A phenylalanine, set beside a tyrosine in a glycine-flanked loop, was the most distinctive residue of the site studied on the target, a DUF3137 domain-containing protein from Bacteroidota. The structures and outcomes described here were predicted by a structural model and, though plausible, were not verified by measurement.

Target sequence: MGLLRNIFGPSKEEIWVQLEQEINAQFILKKSFLVDDSKVVLEHKNWTIVLDVFHRSTGKSTIPYTRMRCAYVNKDDFRFEIFKEGFFATIGKYFGMEDIEIEDKIFDDTFVLKSKNPEKIKTLFKDEDIKNDFLALSSLSQFQVKVKDDEGYFGQHFPEGVDELYLEVVGVLKDLEKLKIMFKLFSEIMDRLCEIGSAYETRPEIDLQQQSIFIKSK

Starting binder, 67 residues in two helices: NEELKEAKEELKEVKEKQKQFKKKYKKHKKEHGGFDEELEEEYEEKMNYFKYIFKKAPKLIKEFESQ

Predicted starting complex, target first:
Amino acid sequence: MGLLRNIFGPSKEEIWVQLEQEINAQFILKKSFLVDDSKVVLEHKNWTIVLDVFHRSTGKSTIPYTRMRCAYVNKDDFRFEIFKEGFFATIGKYFGMEDIEIEDKIFDDTFVLKSKNPEKIKTLFKDEDIKNDFLALSSLSQFQVKVKDDEGYFGQHFPEGVDELYLEVVGVLKDLEKLKIMFKLFSEIMDRLCEIGSAYETRPEIDLQQQSIFIKSK
Amino acid sequence: NEELKEAKEELKEVKEKQKQFKKKYKKHKKEHGGFDEELEEEYEEKMNYFKYIFKKAPKLIKEFESQ
């Protein structure tokens, strides 16, 4: 047990090794001198849930983010965005949309929900486990969850009909219990999306484990 | 030192990736024309991240050389 570990706690890698063991995931260590493209991967039925860290830069600062992604075949183009009340993260694709309430005061006071299909998002959140797991994650900095239909112009191409369940928080998350809840939440959402007719259980034809732009590709 | 050689090779690969992004951006602008705010913001963010890596890399290489 090293002195730096006693002062600063375990490293991200030490926590991801524990996560691998406790949820039967796969920790893929892929770290170079300039880039860390390591991932934790969990298979849930025909879906692959991927945890990693990425950075955003403004020229003066570079901020790490912890993200979780799960690609799936969207059955009915149901998409949504969820973020914390009072946090104005982006105005993006849902700018101007009405905030949706699910008739749960604690949840509605904590989160803003946006979707072109208000009835589907209310149906999604009739699952008590999903609501409770969102609330358990609400303390995380800039916590947001959404369905994306692409990863931008410079991201990898999504086959037609494939969307991505996407989560991000600011920082390198080192809280093992929160990380476990994140994987549990993604599994629950994917199951629920199938149950309400919004996702197929078909394996999407995309690999989110592809190397980033900053790791050697041969 | 093998670690130093690997770091320098990685830096070359990251520079090649930056070049590929610039080519893709220029091709898209030429073929589609007009202003696309989301594309411009994404491109600027990616170029800023390459700049961050290129600023960091010389320090790492210098540290290896001084060992």

That phenylalanine, target F154, and its neighbor Y153 lay against both binder helices. The two ends of the binder met a second target loop bearing F33 and L34, while the middles of the helices faced target H55 to T62 and the segment around I213 and F214. Each step mutated the running best, initially this design.

The first step, E6Q, neutralized a first-helix glutamate that only grazed target K216. With E6Q, predicted binding came out about equal to the running best, and the mutation was not kept. The glutamine rested against target F33, but the charge here apparently mattered little.

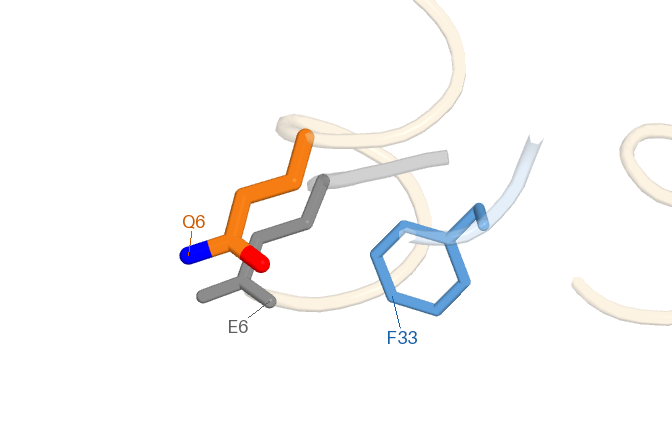
E6Q beside target F33, with the old side chain in gray, the new one in orange and the target in blue. These views use one predicted model apiece and draw its polar contacts as dashes; the text follows the consensus of the predictions, so the two can differ.

Y43L+N48Y+F64M altered the second helix, where Y43 touched target F154, N48 lay along target S57 to G59, and F64 met target F33. Computed affinity following these mutations turned out lower, and they were discarded. All three replacements kept the same partners. Removing aromatic rings from beside the target's phenylalanines may have been costly, although the bulkier residue at 48 could equally have been responsible.

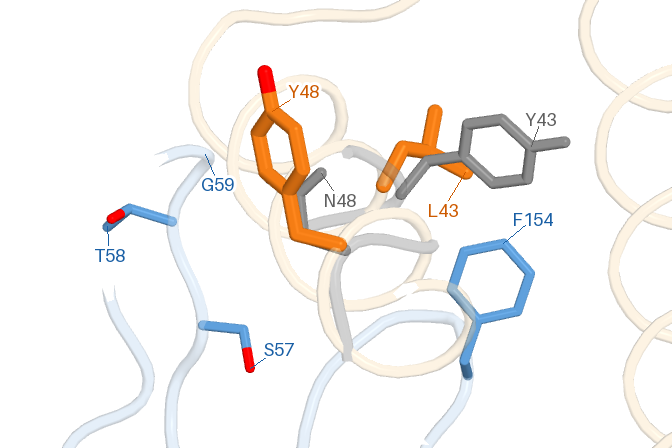
N48Y and Y43L with target S57, T58, G59 and F154.

F21L shrank a first-helix side chain that contacted target F154 and I213. Taken on its own, it appeared binding-neutral in the model and was set aside. Leucine still reached F154, and binder Y49 picked up I213, which perhaps compensated for the missing ring.

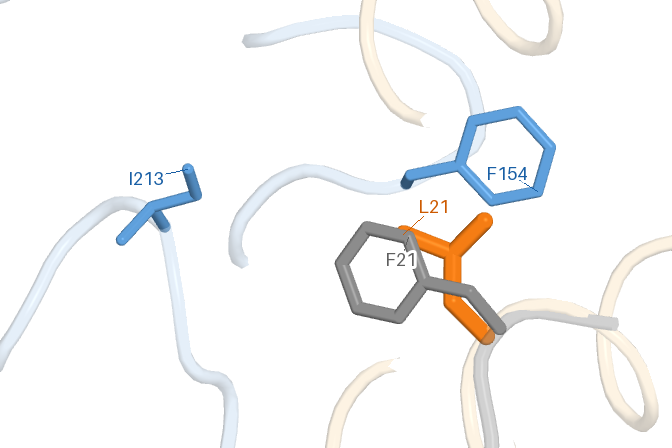
F21L with target F154 and I213.

A7V enlarged a first-helix alanine facing target F33. With A7V, predicted binding came out stronger than for the running best, and the mutation was carried forward. Valine met the same ring, and its additional methyl groups probably covered that hydrophobic surface more fully. Elsewhere, binder D36 gained contact with target Y153, and binder Y49 a hydrogen bond to target H55.

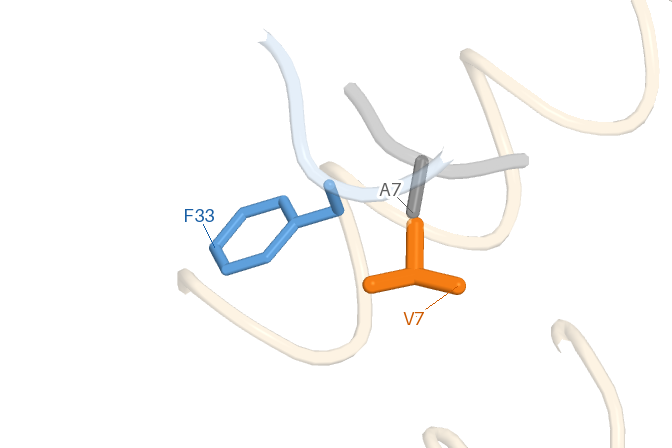
A7V beside target F33.

In E6V+K17L+Y49R, the glutamate now touched target F33, the lysine target I213, and the second-helix tyrosine target H55, T62 and F214. Modelled affinity following the three turned out lower, so none was retained. V6 stayed on F33 and L17 added F214, but R49 lost T62 and the hydrogen bond to H55. A flexible, charged arginine plausibly filled this space less well than a ring, though its effect was not isolated.

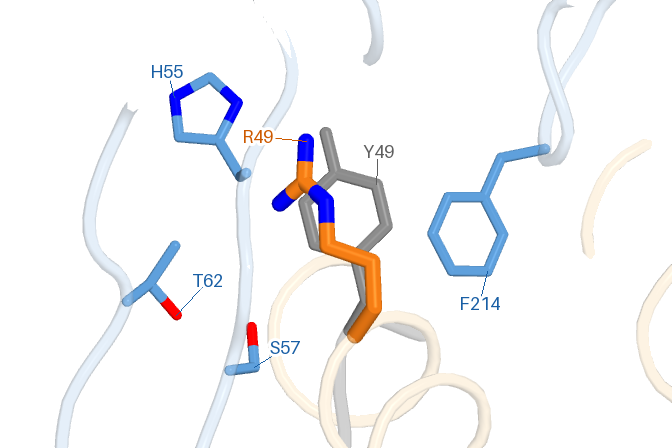
Y49R among target H55, S57, T62 and F214.

K17Q replaced the lysine lying against target I213 with a neutral amide. By itself, it appeared to leave predicted binding unchanged, and lysine remained. The glutamine moved onto target F214 and hydrogen-bonded to the backbone of target I215. Such a bond may have gained little because it displaced similar bonds to water.

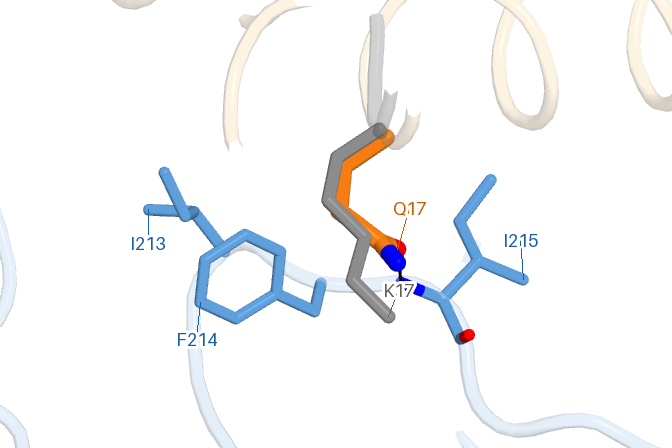
K17Q with target I213, F214 and I215.

K5R+E38R+K46R+I53L combined two lysines lacking persistent target contacts with two second-helix residues: E38, beside target Y153, and I53, against target L34 and F214. With these mutations, computed binding came out stronger, and all four entered the running best. R38 formed a salt bridge with target D150, R46 hydrogen-bonded to the backbone of target I213, L53 kept the isoleucine's partners, and R5 stayed unengaged. Arginine's reach and hydrogen-bond donors offered a likely explanation, but no single mutation could be credited.

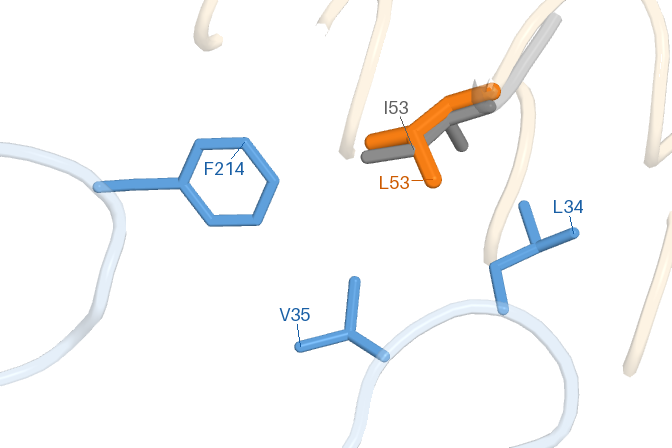
I53L with target L34, V35 and F214.

E10S+L11W+K56F centered on target L34. Binder E10 hydrogen-bonded to target S32 and the backbone of F33, L34 and V35, while binder L11 brushed L34 and binder K56 bonded to its backbone. Predicted affinity following this step turned out lower, and the set was dropped. Serine retained only the bonds to S32 and L34. Both new aromatic residues leaned on L34, but the bond from position 56 disappeared, and binder E3, E6 and F64 left F33. Added hydrophobic bulk seemingly could not replace the polar grip on this loop.

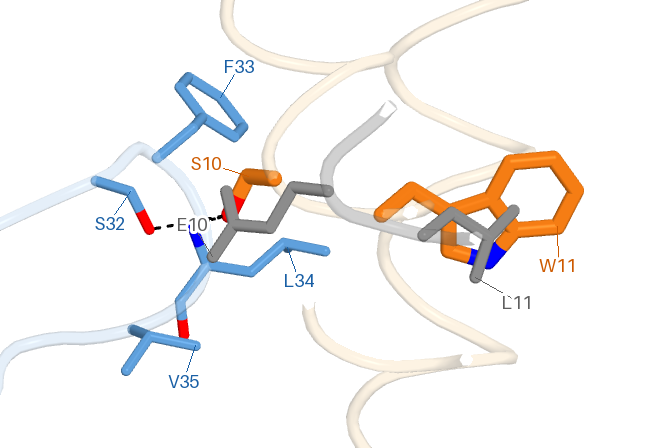
E10S and L11W along target S32, F33, L34 and V35.

K17Q was then applied to the updated running best, in which the lysine rested on target F214. Taken alone, it appeared neutral for modelled binding and was not adopted. Glutamine touched target F214 and I215 and bonded to the F214 backbone, again suggesting that an extra hydrogen bond here was worth little.

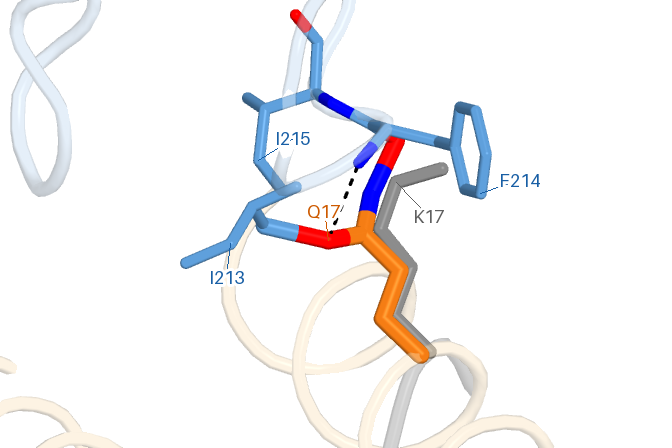
K17Q alongside target I213, F214 and I215.

E3K+H28L+H32L changed both ends of the first helix. E3 touched target F33, both histidines hydrogen-bonded to target Y153, and H28 also contacted target F154. With these mutations, predicted binding came out about level with the running best, which stood. K3 remained on F33, L28 on F154 and L32 on Y153, so nonpolar contact may have offset the lost hydrogen bonds.

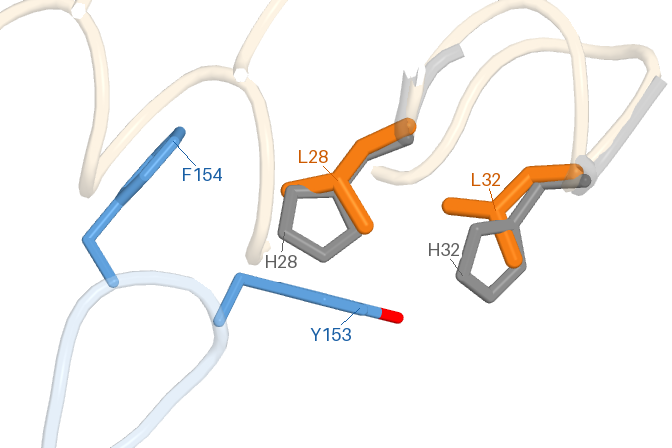
H28L and H32L with target Y153 and F154.

Q20R+K27R+P58E involved two first-helix residues and a second-helix proline, none in lasting contact with the target. Computed affinity following these mutations turned out higher, and the variant became the running best. R27 only skimmed target S217, R20 and E58 found no stable partner, and binder L53 gained contact with target V35. These contacts hardly explained the result. Removing a proline might have steadied the helix, but that was not tested separately.

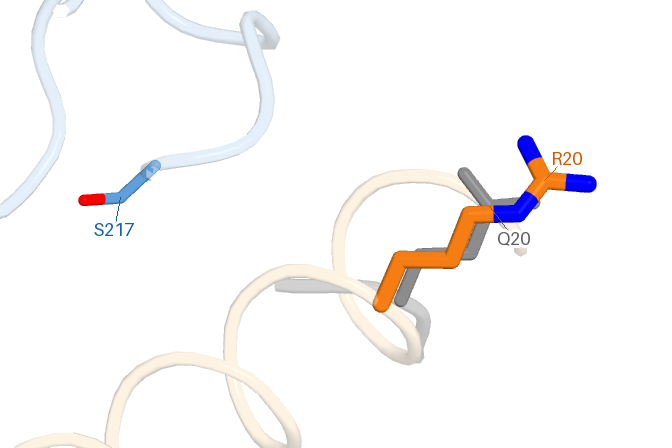
Q20R shown with target S217.

E6K+K17E+R38E reversed three charges. E6 lay on target F33, K17 bonded to target Q211 and touched target F214, and R38 paired with target D150 beside Y153. Taken together, the reversals appeared binding-neutral in the prediction and were not kept. The new residues preserved contact with F33, F214 and Y153 but lost the hydrogen bond and salt bridge, implying that neither was essential.

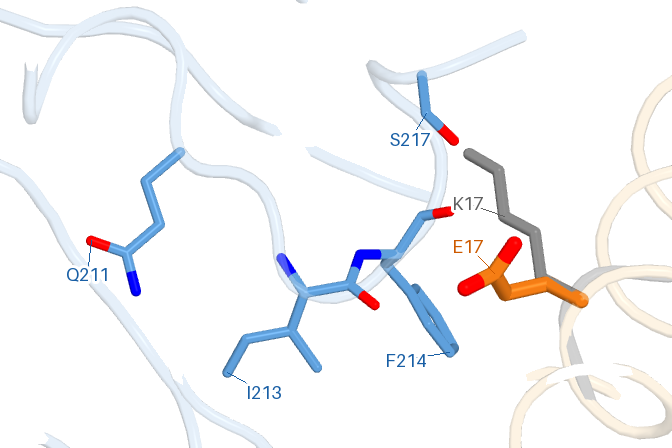
K17E with target Q211, I213, F214 and S217.

In E3K+H32L+R38E+L53I, the original residues contacted, respectively, target F33, Y153, D150 with Y153, and L34 with V35. With this set, modelled binding came out about equal, leaving the running best in place. The contacts with D150 and V35 vanished while those with F33, Y153 and L34 survived. Since two mutations of the seventh step had been undone without evident cost, K46R became the likelier source of that earlier gain.

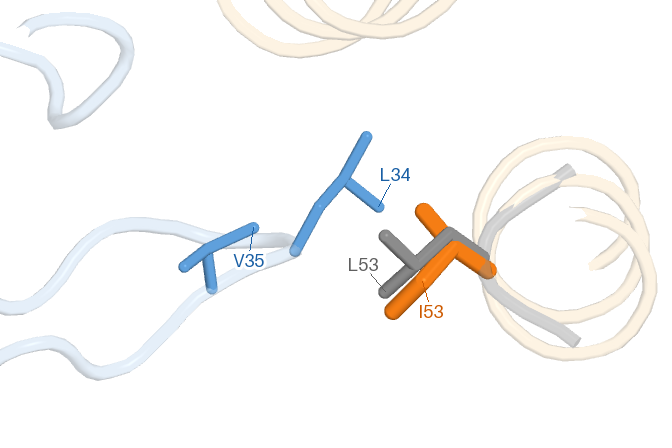
L53I beside target L34 and V35.

E3D+E42F+Y52H affected E3 on target F33, Y52 on target T62, and E42, which lay along target G152 to F154 and bonded to the Y153 backbone. Predicted affinity following the step turned out essentially unchanged, and nothing was carried forward. D3 kept F33, H52 hydrogen-bonded to T62, and F42 gave up the backbone bond while meeting target Y153, F154 and F214. New aromatic contact perhaps balanced a looser hold on Y153, which also lost interactions with binder H28, H32 and D36.

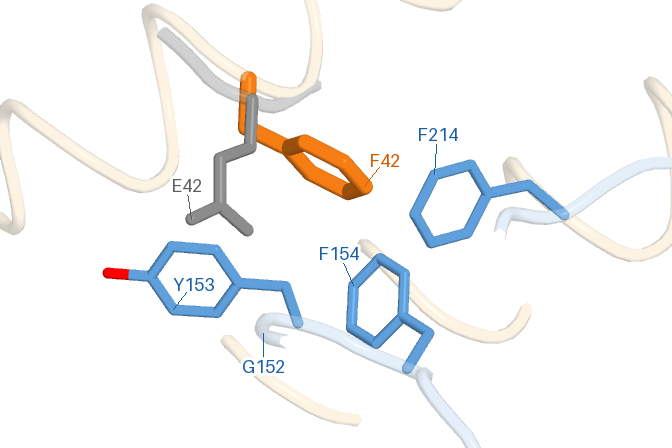
E42F among target G152, Y153, F154 and F214.

R38Y+E42D+A57L replaced the arginine paired with target D150, shortened the glutamate along target G152 to F154, and enlarged a second-helix alanine against target L34. As a group, they appeared to disfavor predicted binding strongly and were rejected. Y38 bonded to D150 and the G152 backbone, D42 bonded to the Y153 and F154 backbone, and L57 stayed on L34, but binder H28 and H32 lost contacts with the Y153 loop. The shorter acid may have shifted that loop, or leucine may have crowded L34; the contacts did not settle the cause.

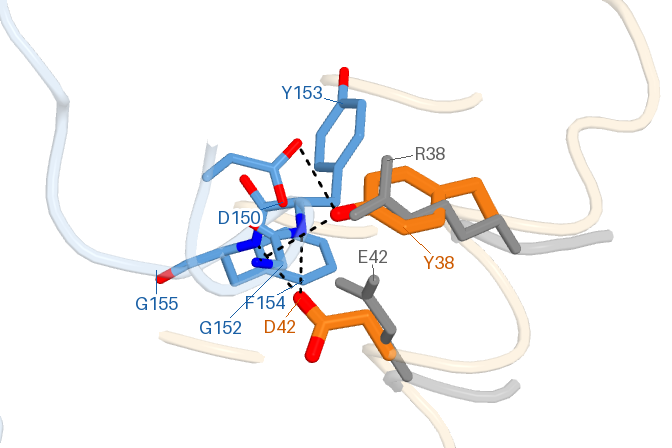
E42D and R38Y with target D150 and G152 to G155.

F21L+R38E+R46N changed F21, which touched target F154, R38, the partner of target D150, and R46, which by now lay against F154 and bonded to its backbone. With these mutations, computed binding came out far weaker than for the running best, and they were discarded. The model could not place the binder reliably, so no new contacts could be assigned. Because F21L and R38E had been tolerated in other settings, suspicion fell on asparagine's short reach at 46, although a combined effect remained possible.

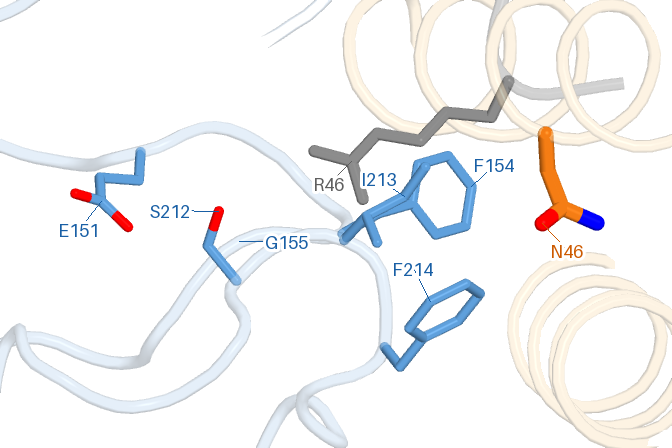
R46N, overlaid on the earlier design's pose, with target E151, F154, G155 and S212 to F214.

The best design overall was that of the eleventh step, carrying K5R+A7V+Q20R+K27R+E38R+K46R+I53L+P58E. It was predicted to bind far better than the starting design, and its interface was modelled with confidence.

Final sequence: NEELREVKEELKEVKEKQKRFKKKYKRHKKEHGGFDERLEEEYEERMNYFKYLFKKAEKLIKEFESQ

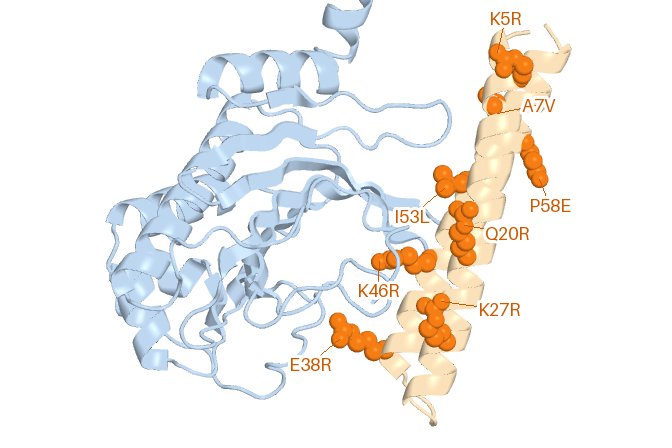
The whole final complex, with the target in pale blue, the binder in pale orange and side chains that differ from the start as orange spheres.

Overall, the predictions favored a binder that covered both aromatic loops of the target while hydrogen-bonding to their backbones. At target F33 and L34, this meant valine rather than alanine at binder position 7, the only gain traced to a single mutation, with leucine or isoleucine at 53 and hydrophobic support from A57, L60 and F64. Long polar side chains at 10 and 56 reached the loop's backbone. Around target Y153 and F154, the favored binder offered a wall of F21, Y25, L39 and Y43, together with arginine at 46. Between the loops, aromatic binder residues Y49 and F50 covered target H55, T62, I213 and F214.

The model was tolerant of charge changes at binder positions 3, 6, 17 and 38, and accepted leucine at 21, 28 or 32 in some settings. It disfavored combinations that shortened E10, E42 or R46, removed the rings of Y43, Y49 or F64, or added bulk at 11, 48, 56 or 57, although none of those mutations was examined alone. The predictions thus favored modest hydrophobic filling, with polar side chains kept long enough to reach the target's backbone.